# Replacements in a nanobody against ribosomal protein bS6

The binder covers two helices and their adjoining loops on the small ribosomal subunit protein bS6 from unclassified Spirochaetota. This surface mixes glycines and hydrophobic side chains with polar and charged residues.

Target sequence: MRAYEAVLIFRPEGDLLAGGREFVKTLFSGGGCKVLKEEDMGDRLLAYAVKKSKRGFYVFYELEAEPESIHAMDKALKLRNEILKYLFIRKEE

Starting nanobody (VHH): EVQLVESGGGLVQAGGSLRLSCVASGIIVEDHTMAWYRQPPGNERDWVATIDGSSLKYADSVKGRFTVSRDNAKNTLYLQMNSLEPEDTATYYCWDLLHNIWGQGTLVTVSS

Here is the predicted structure of the unmutated complex.
Amino acid sequence: MRAYEAVLIFRPEGDLLAGGREFVKTLFSGGGCKVLKEEDMGDRLLAYAVKKSKRGFYVFYELEAEPESIHAMDKALKLRNEILKYLFIRKEE
Amino acid sequence: EVQLVESGGGLVQAGGSLRLSCVASGIIVEDHTMAWYRQPPGNERDWVATIDGSSLKYADSVKGRFTVSRDNAKNTLYLQMNSLEPEDTATYYCWDLLHNIWGQGTLVTVSS
Repeated sequence: MRAYEAVLIFRPEGDLLAGGREFVKTLFSGGGCKVLKEEDMGDRLLAYAVKKSKRGFYVFYELEAEPESIHAMDKALKLRNEILKYLFIRKEE
Repeated sequence: EVQLVESGGGLVQAGGSLRLSCVASGIIVEDHTMAWYRQPPGNERDWVATIDGSSLKYADSVKGRFTVSRDNAKNTLYLQMNSLEPEDTATYYCWDLLHNIWGQGTLVTVSS
């Protein structure tokens, strides 16, 4: 298990936001992650449009996860229309 | 088309054992991150266990009692449940992480 920070940017539209957040909740639990912290950073204007959206809903996470789990989740996140962008950063050192 | 079909649920007395099966088609179980979830009556779906390659992870509530495994020749995921408690009563689902696909569920009822 390693410590990670993650920022996920969801489509901000009602049903897509709710669906995206539910998917990520399932993904982190089923991917074997321990969520240490989850902070809603809110709806924000993007520096440039992503998937035709000019705005995104930002959520910050602190996680414990295996590197292999991060790779599996990365592949799954790429398939989701509800997720505009995401970044995992390994903490430490 | 990806499909997951659970079976093996039923009524069992506390302290008993059951083995659940999840037969997959459209994916190769060996190559995928897969998990078991359960939904107790009137509650949200809770994570139970994950298998990813040789890595096995369990929720604290089931550690030492439940074992996830697979049979690659049958493309089947298993959940062996021992020392069952009434709190284990739930509909159990298998899940494929990559495609976000769920089975239909199999009901486990543990009587005191």

All structures and outcomes here are computed, not measured. Residues are numbered sequentially along each chain, not by an antibody scheme. Each mutant is made from, and compared with, the current lead, initially the starting nanobody.

## L98R

Is binding lost with L98R?

Prediction: Yes, it declines sharply. The binder's CDR3 Leu98 rests against target Lys75 and Leu79, whereas the arginine mutant has no reliable pose. A positive charge probably suits neither neighbour.

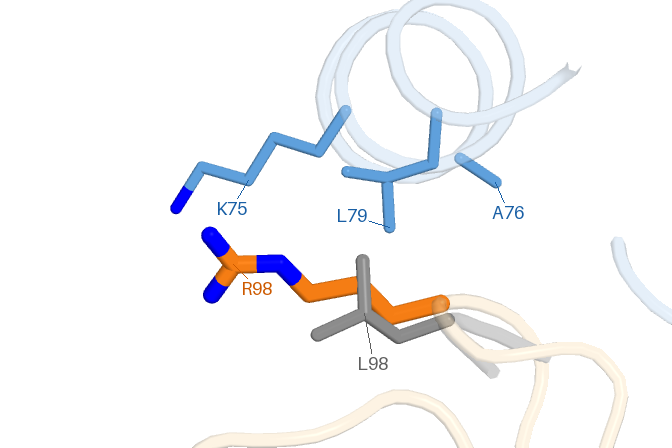
L98R beside target Lys75, Ala76 and Leu79, with the old side chain gray, the new one orange and target residues blue. Only one of the repeated predictions is pictured each time, with dashes for its possible hydrogen bonds; a bond that most other predictions lack is treated as absent in the text.

## D52F

Does D52F give better affinity than the current lead has?

Prediction: Yes, better affinity. In CDR2, Asp52 only grazes target Glu68, while phenylalanine packs against target Glu66. Added packing or removal of an acid near these glutamates may help. D52F is carried forward.

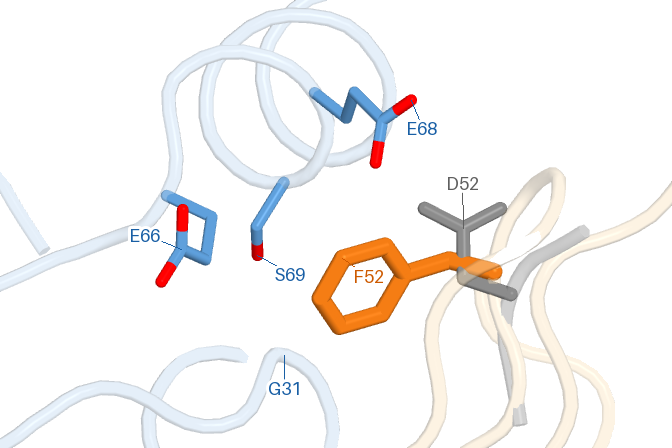
D52F with target Glu66, Glu68 and Ser69.

## L97W

True or false: L97W binds less tightly than the current lead.

Prediction: True, far less tightly. CDR3 Leu97 bridges the helices through target Leu27, Ala72 and Met73. Tryptophan leaves the binder's placement uncertain, probably because its rings are too large.

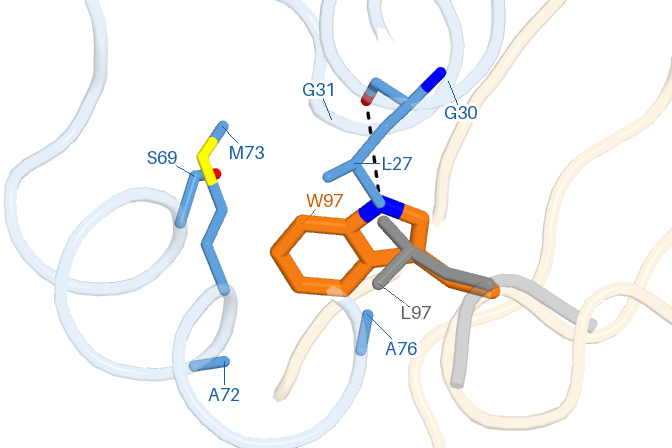
L97W among target Leu27, Ala72 and Met73.

## N100D

Does N100D cost binding?

Prediction: Yes, a great deal. Like CDR3 Asn100, aspartate touches target Phe23. It adds a salt bridge to target Arg80, and binder Trp47 gains a hydrogen bond to the target's Ser29 backbone. These gains do not explain the decline.

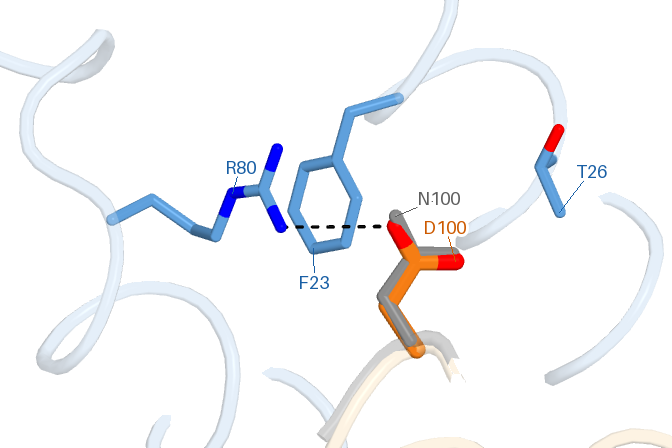
N100D near target Phe23, Thr26 and Arg80.

## A35L

Does A35L improve on the current lead's affinity?

Prediction: No, affinity is far poorer. CDR1 Ala35 lies just within reach of target Gly30, and leucine yields no dependable complex. There is probably too little room for it.

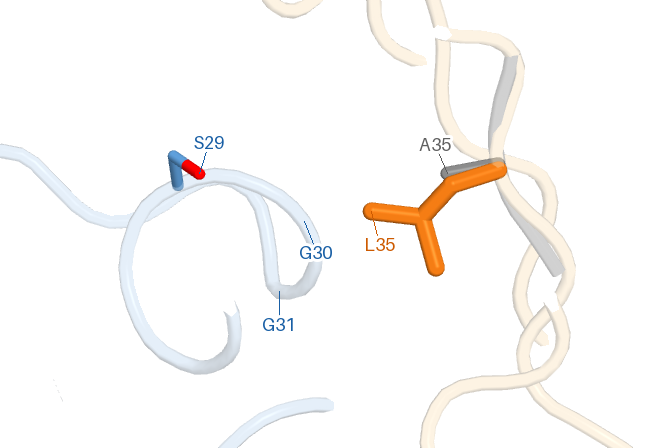
A35L laid onto the earlier design's pose, by target Ser29, Gly30 and Gly31.

## L97Y

True or false: L97Y weakens binding relative to the current lead.

Prediction: True, severely. Binder Leu97 fits against target Leu27, Ala72 and Met73, but tyrosine gives no convincing pose. As with tryptophan, a rigid, bulky ring seems unsuitable.

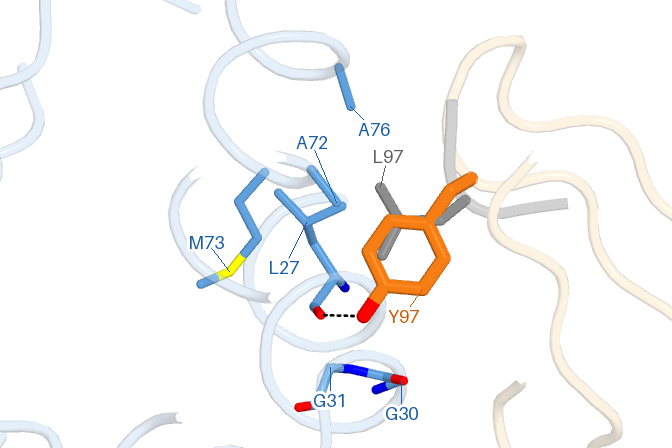
L97Y with target Leu27, Ala72 and Met73.

## T50P

Is binding lost with T50P?

Prediction: Yes, it falls steeply. CDR2 Thr50 lies against target Gly30 and hydrogen-bonds to its backbone. The mutant cannot be placed reliably, perhaps because proline donates no hydrogen bond and can distort a strand.

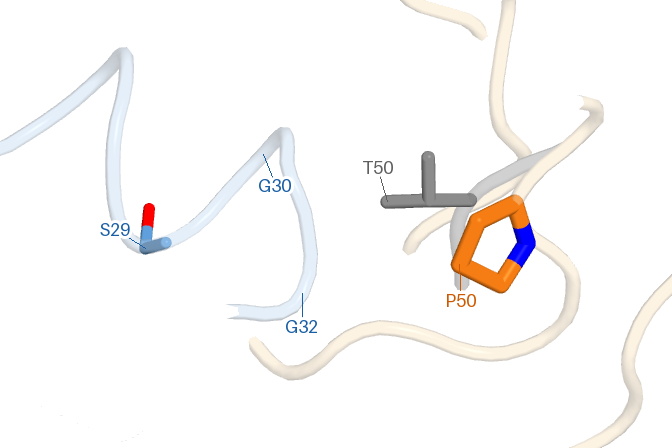
T50P beside target Ser29, Gly30 and Gly32.

## W95S

Does W95S give higher affinity than the current lead has?

Prediction: No, much lower. CDR3 Trp95 covers target Thr26, Leu27 and Gly30, while serine leaves the pose unresolved. Glycine exposes backbone that a broad ring can lie on, and serine is probably too small to substitute.

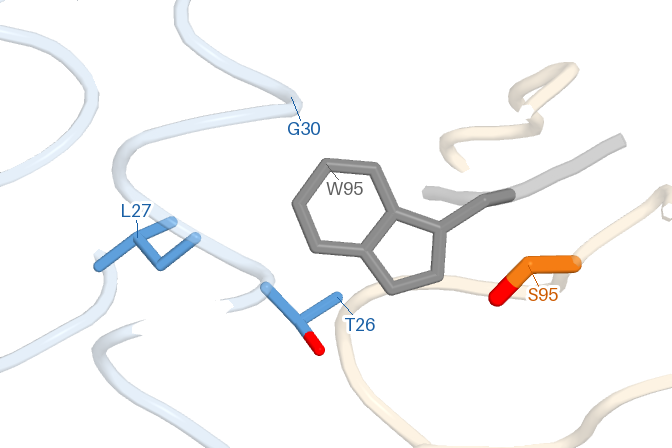
W95S facing target Thr26, Leu27 and Gly30.

## N100Y

True or false: N100Y binds less tightly than the current lead.

Prediction: True, less tightly. Tyrosine keeps asparagine's contact with target Phe23 and adds packing and a hydrogen bond with target Thr26. Binder Trp47 also gains a hydrogen bond to the target's Ser29 backbone. Again, the contacts leave the loss unexplained.

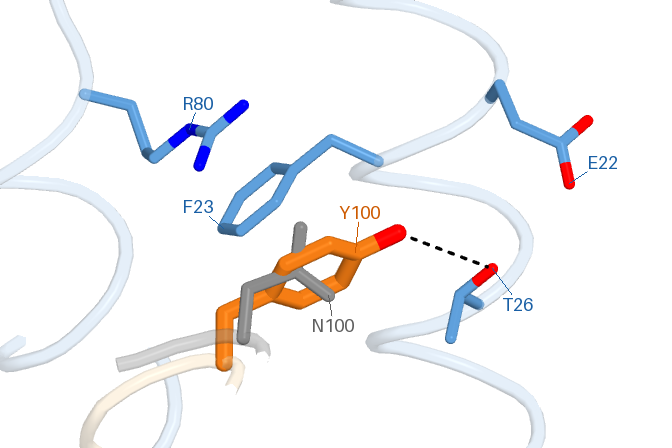
N100Y near target Phe23, Thr26 and Arg80.

## L97M

Does binding decline with L97M?

Prediction: No, it improves. Methionine meets target Leu27, Ala72 and Met73 just as leucine does, and its flexible, unbranched chain may fit them better than leucine or a ring.

Elsewhere, binder Tyr37 gains packing against target Thr26, while binder Phe52, Lys57 and Leu98 lose it with target Glu66, Gly32 and Ala76, respectively. L97M joins D52F in the current lead.

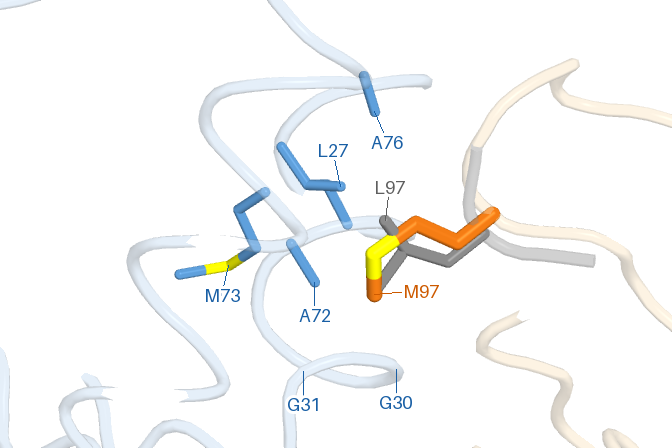
L97M among target Leu27, Ala72 and Met73.

## S55D

Does S55D raise affinity above the current lead's?

Prediction: No, affinity is about equal. CDR2 Ser55 hydrogen-bonds to target Glu68, whereas aspartate makes no lasting contact, so that bond appears dispensable. The current lead keeps serine.

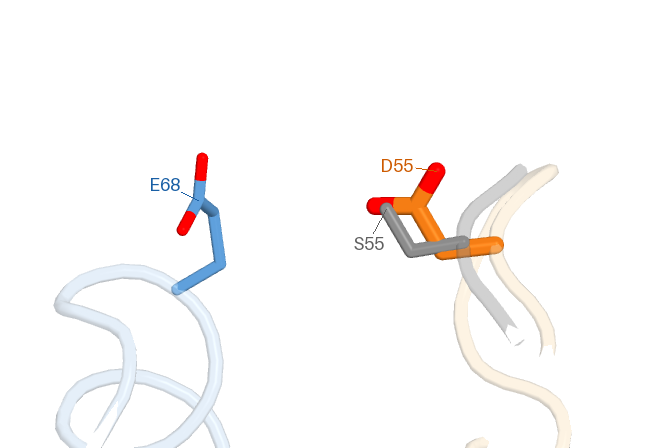
S55D beside target Glu68.

## F52Q

True or false: F52Q binds less tightly than the current lead.

Prediction: False; it binds more tightly. Binder Phe52 by now rests on target Glu68. Glutamine keeps this contact and hydrogen-bonds to that residue's backbone, which plausibly outweighs the lost packing of binder Lys57 against target Glu66. F52Q is carried forward.

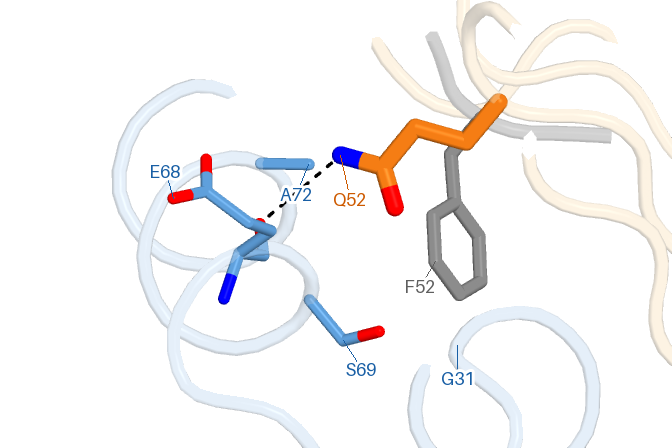
F52Q with target Glu68, Ser69 and Ala72.

## T50E

Is binding lost with T50E?

Prediction: Yes, heavily. Binder Thr50 hydrogen-bonds to the target's Gly30 backbone, but glutamate gives no trustworthy pose. A longer, charged side chain with no hydroxyl probably cannot sit so close to that backbone.

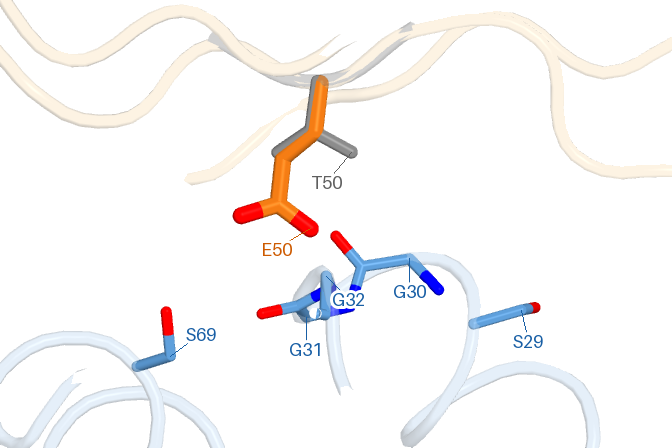
T50E laid onto the earlier design's pose, near target Ser29, Gly30 and Gly31.

## L98F

Does L98F give better affinity than the current lead has?

Prediction: No, poorer affinity. Phenylalanine retains leucine's contact with target Lys75 but trades target Leu79 for Ala72 and Ala76. Binder Trp95 also loses its packing against target Gly30. Shape seems to matter here as well as hydrophobicity.

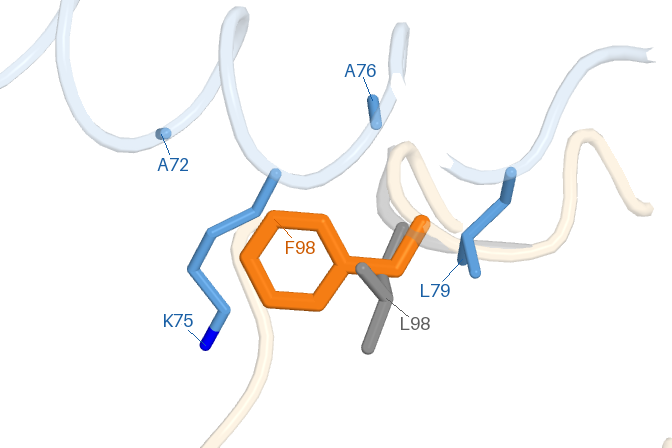
L98F along target Ala72, Lys75, Ala76 and Leu79.

## Q52Y

True or false: Q52Y binds more weakly than the current lead.

Prediction: True, more weakly. Tyrosine still touches target Glu68 but lacks glutamine's hydrogen bond to its backbone. This supports the inference that the bond gives glutamine its advantage over aromatic rings.

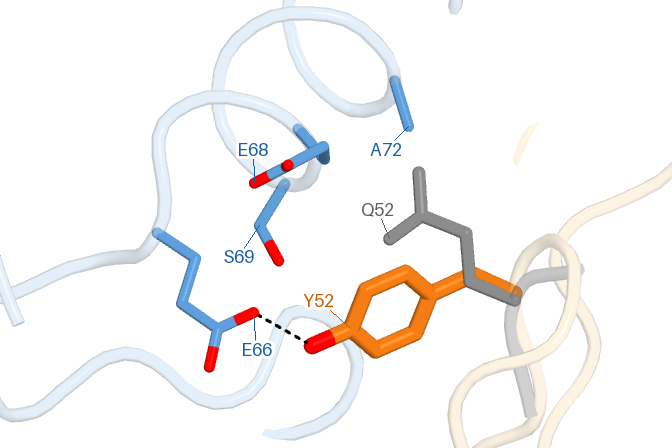
Q52Y near target Glu66, Glu68 and Ser69.

## T50S

Does T50S cost binding?

Prediction: No, it is roughly preserved. Serine loses threonine's packing against target Gly30 but keeps the backbone hydrogen bond. Taken with proline and glutamate, this suggests that a small hydroxyl side chain is what matters. The current lead keeps threonine.

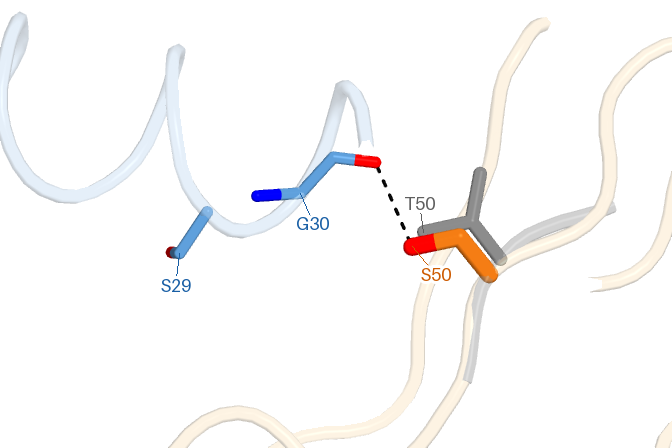
T50S beside target Ser29 and Gly30.

## T33Y

Does T33Y improve on the current lead's affinity?

Prediction: No, affinity is poorer. CDR1 Thr33 only brushes target Ala72, while tyrosine packs against target Ser69 and Ala72 and hydrogen-bonds to that serine. However, binder Gln52 loses its packing and hydrogen bond with target Glu68, possibly the more valuable contacts.

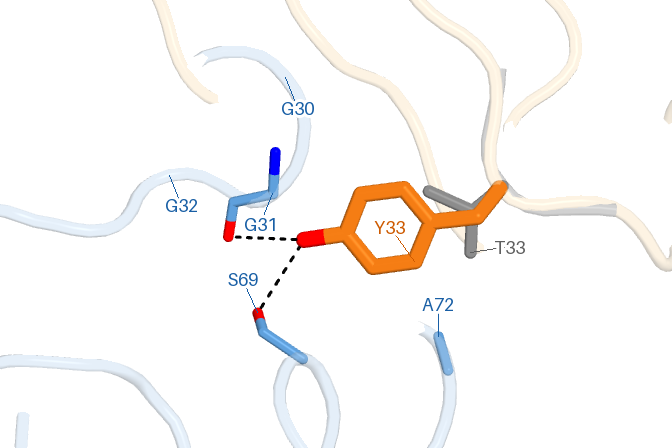
T33Y with target Gly31, Ser69 and Ala72.

## D52Q/L97M

The best design carries D52Q/L97M, reaching glutamine by way of phenylalanine. It is predicted to bind far better than the starting nanobody, and its interface is modelled with confidence.

Final sequence: EVQLVESGGGLVQAGGSLRLSCVASGIIVEDHTMAWYRQPPGNERDWVATIQGSSLKYADSVKGRFTVSRDNAKNTLYLQMNSLEPEDTATYYCWDMLHNIWGQGTLVTVSS

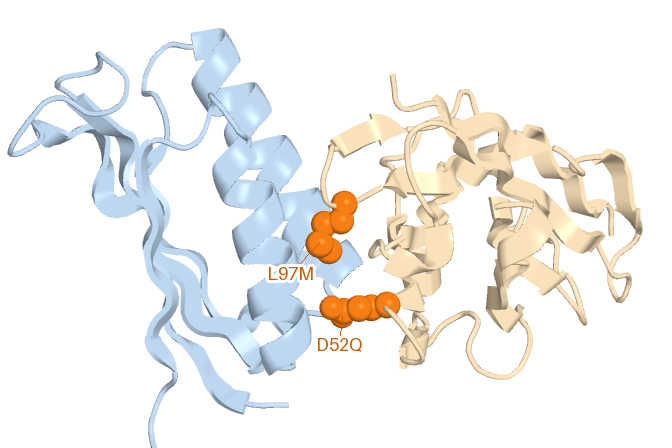
The final complex, with the target pale blue, the binder pale orange and the D52Q/L97M side chains as orange spheres.

## What this target wants from a binder

The predictions favor hydrophobic CDR3 side chains across the helices: broad Trp95 over target Thr26, Leu27 and Gly30, flexible Met97 against target Leu27, Ala72 and Met73, and aliphatic Leu98 against target Lys75 and Leu79.

They also favor neutral polar groups that bond to the target's backbone: threonine or serine at binder position 50 for target Gly30, and glutamine at 52 for target Glu68. Binder Asn100, beside target Phe23 and Arg80, is preferred to aspartate or tyrosine.

The framework makes contacts too, though no mutant tests them. Binder Tyr37 hydrogen-bonds to target Thr26, Ser29 and Gly30, binder Glu44 pairs with target Lys25, and binder Trp47 and Trp102 cover target Ser29 and Thr26. CDR2 Lys57, also untested, forms a salt bridge with target Glu66.

In the binder, the predictions disfavor added bulk at 33 and 35, large rings at 97, arginine or phenylalanine at 98, serine at 95, and proline or glutamate at 50. Extra contacts alone do not ensure tighter predicted binding, particularly when they displace existing ones.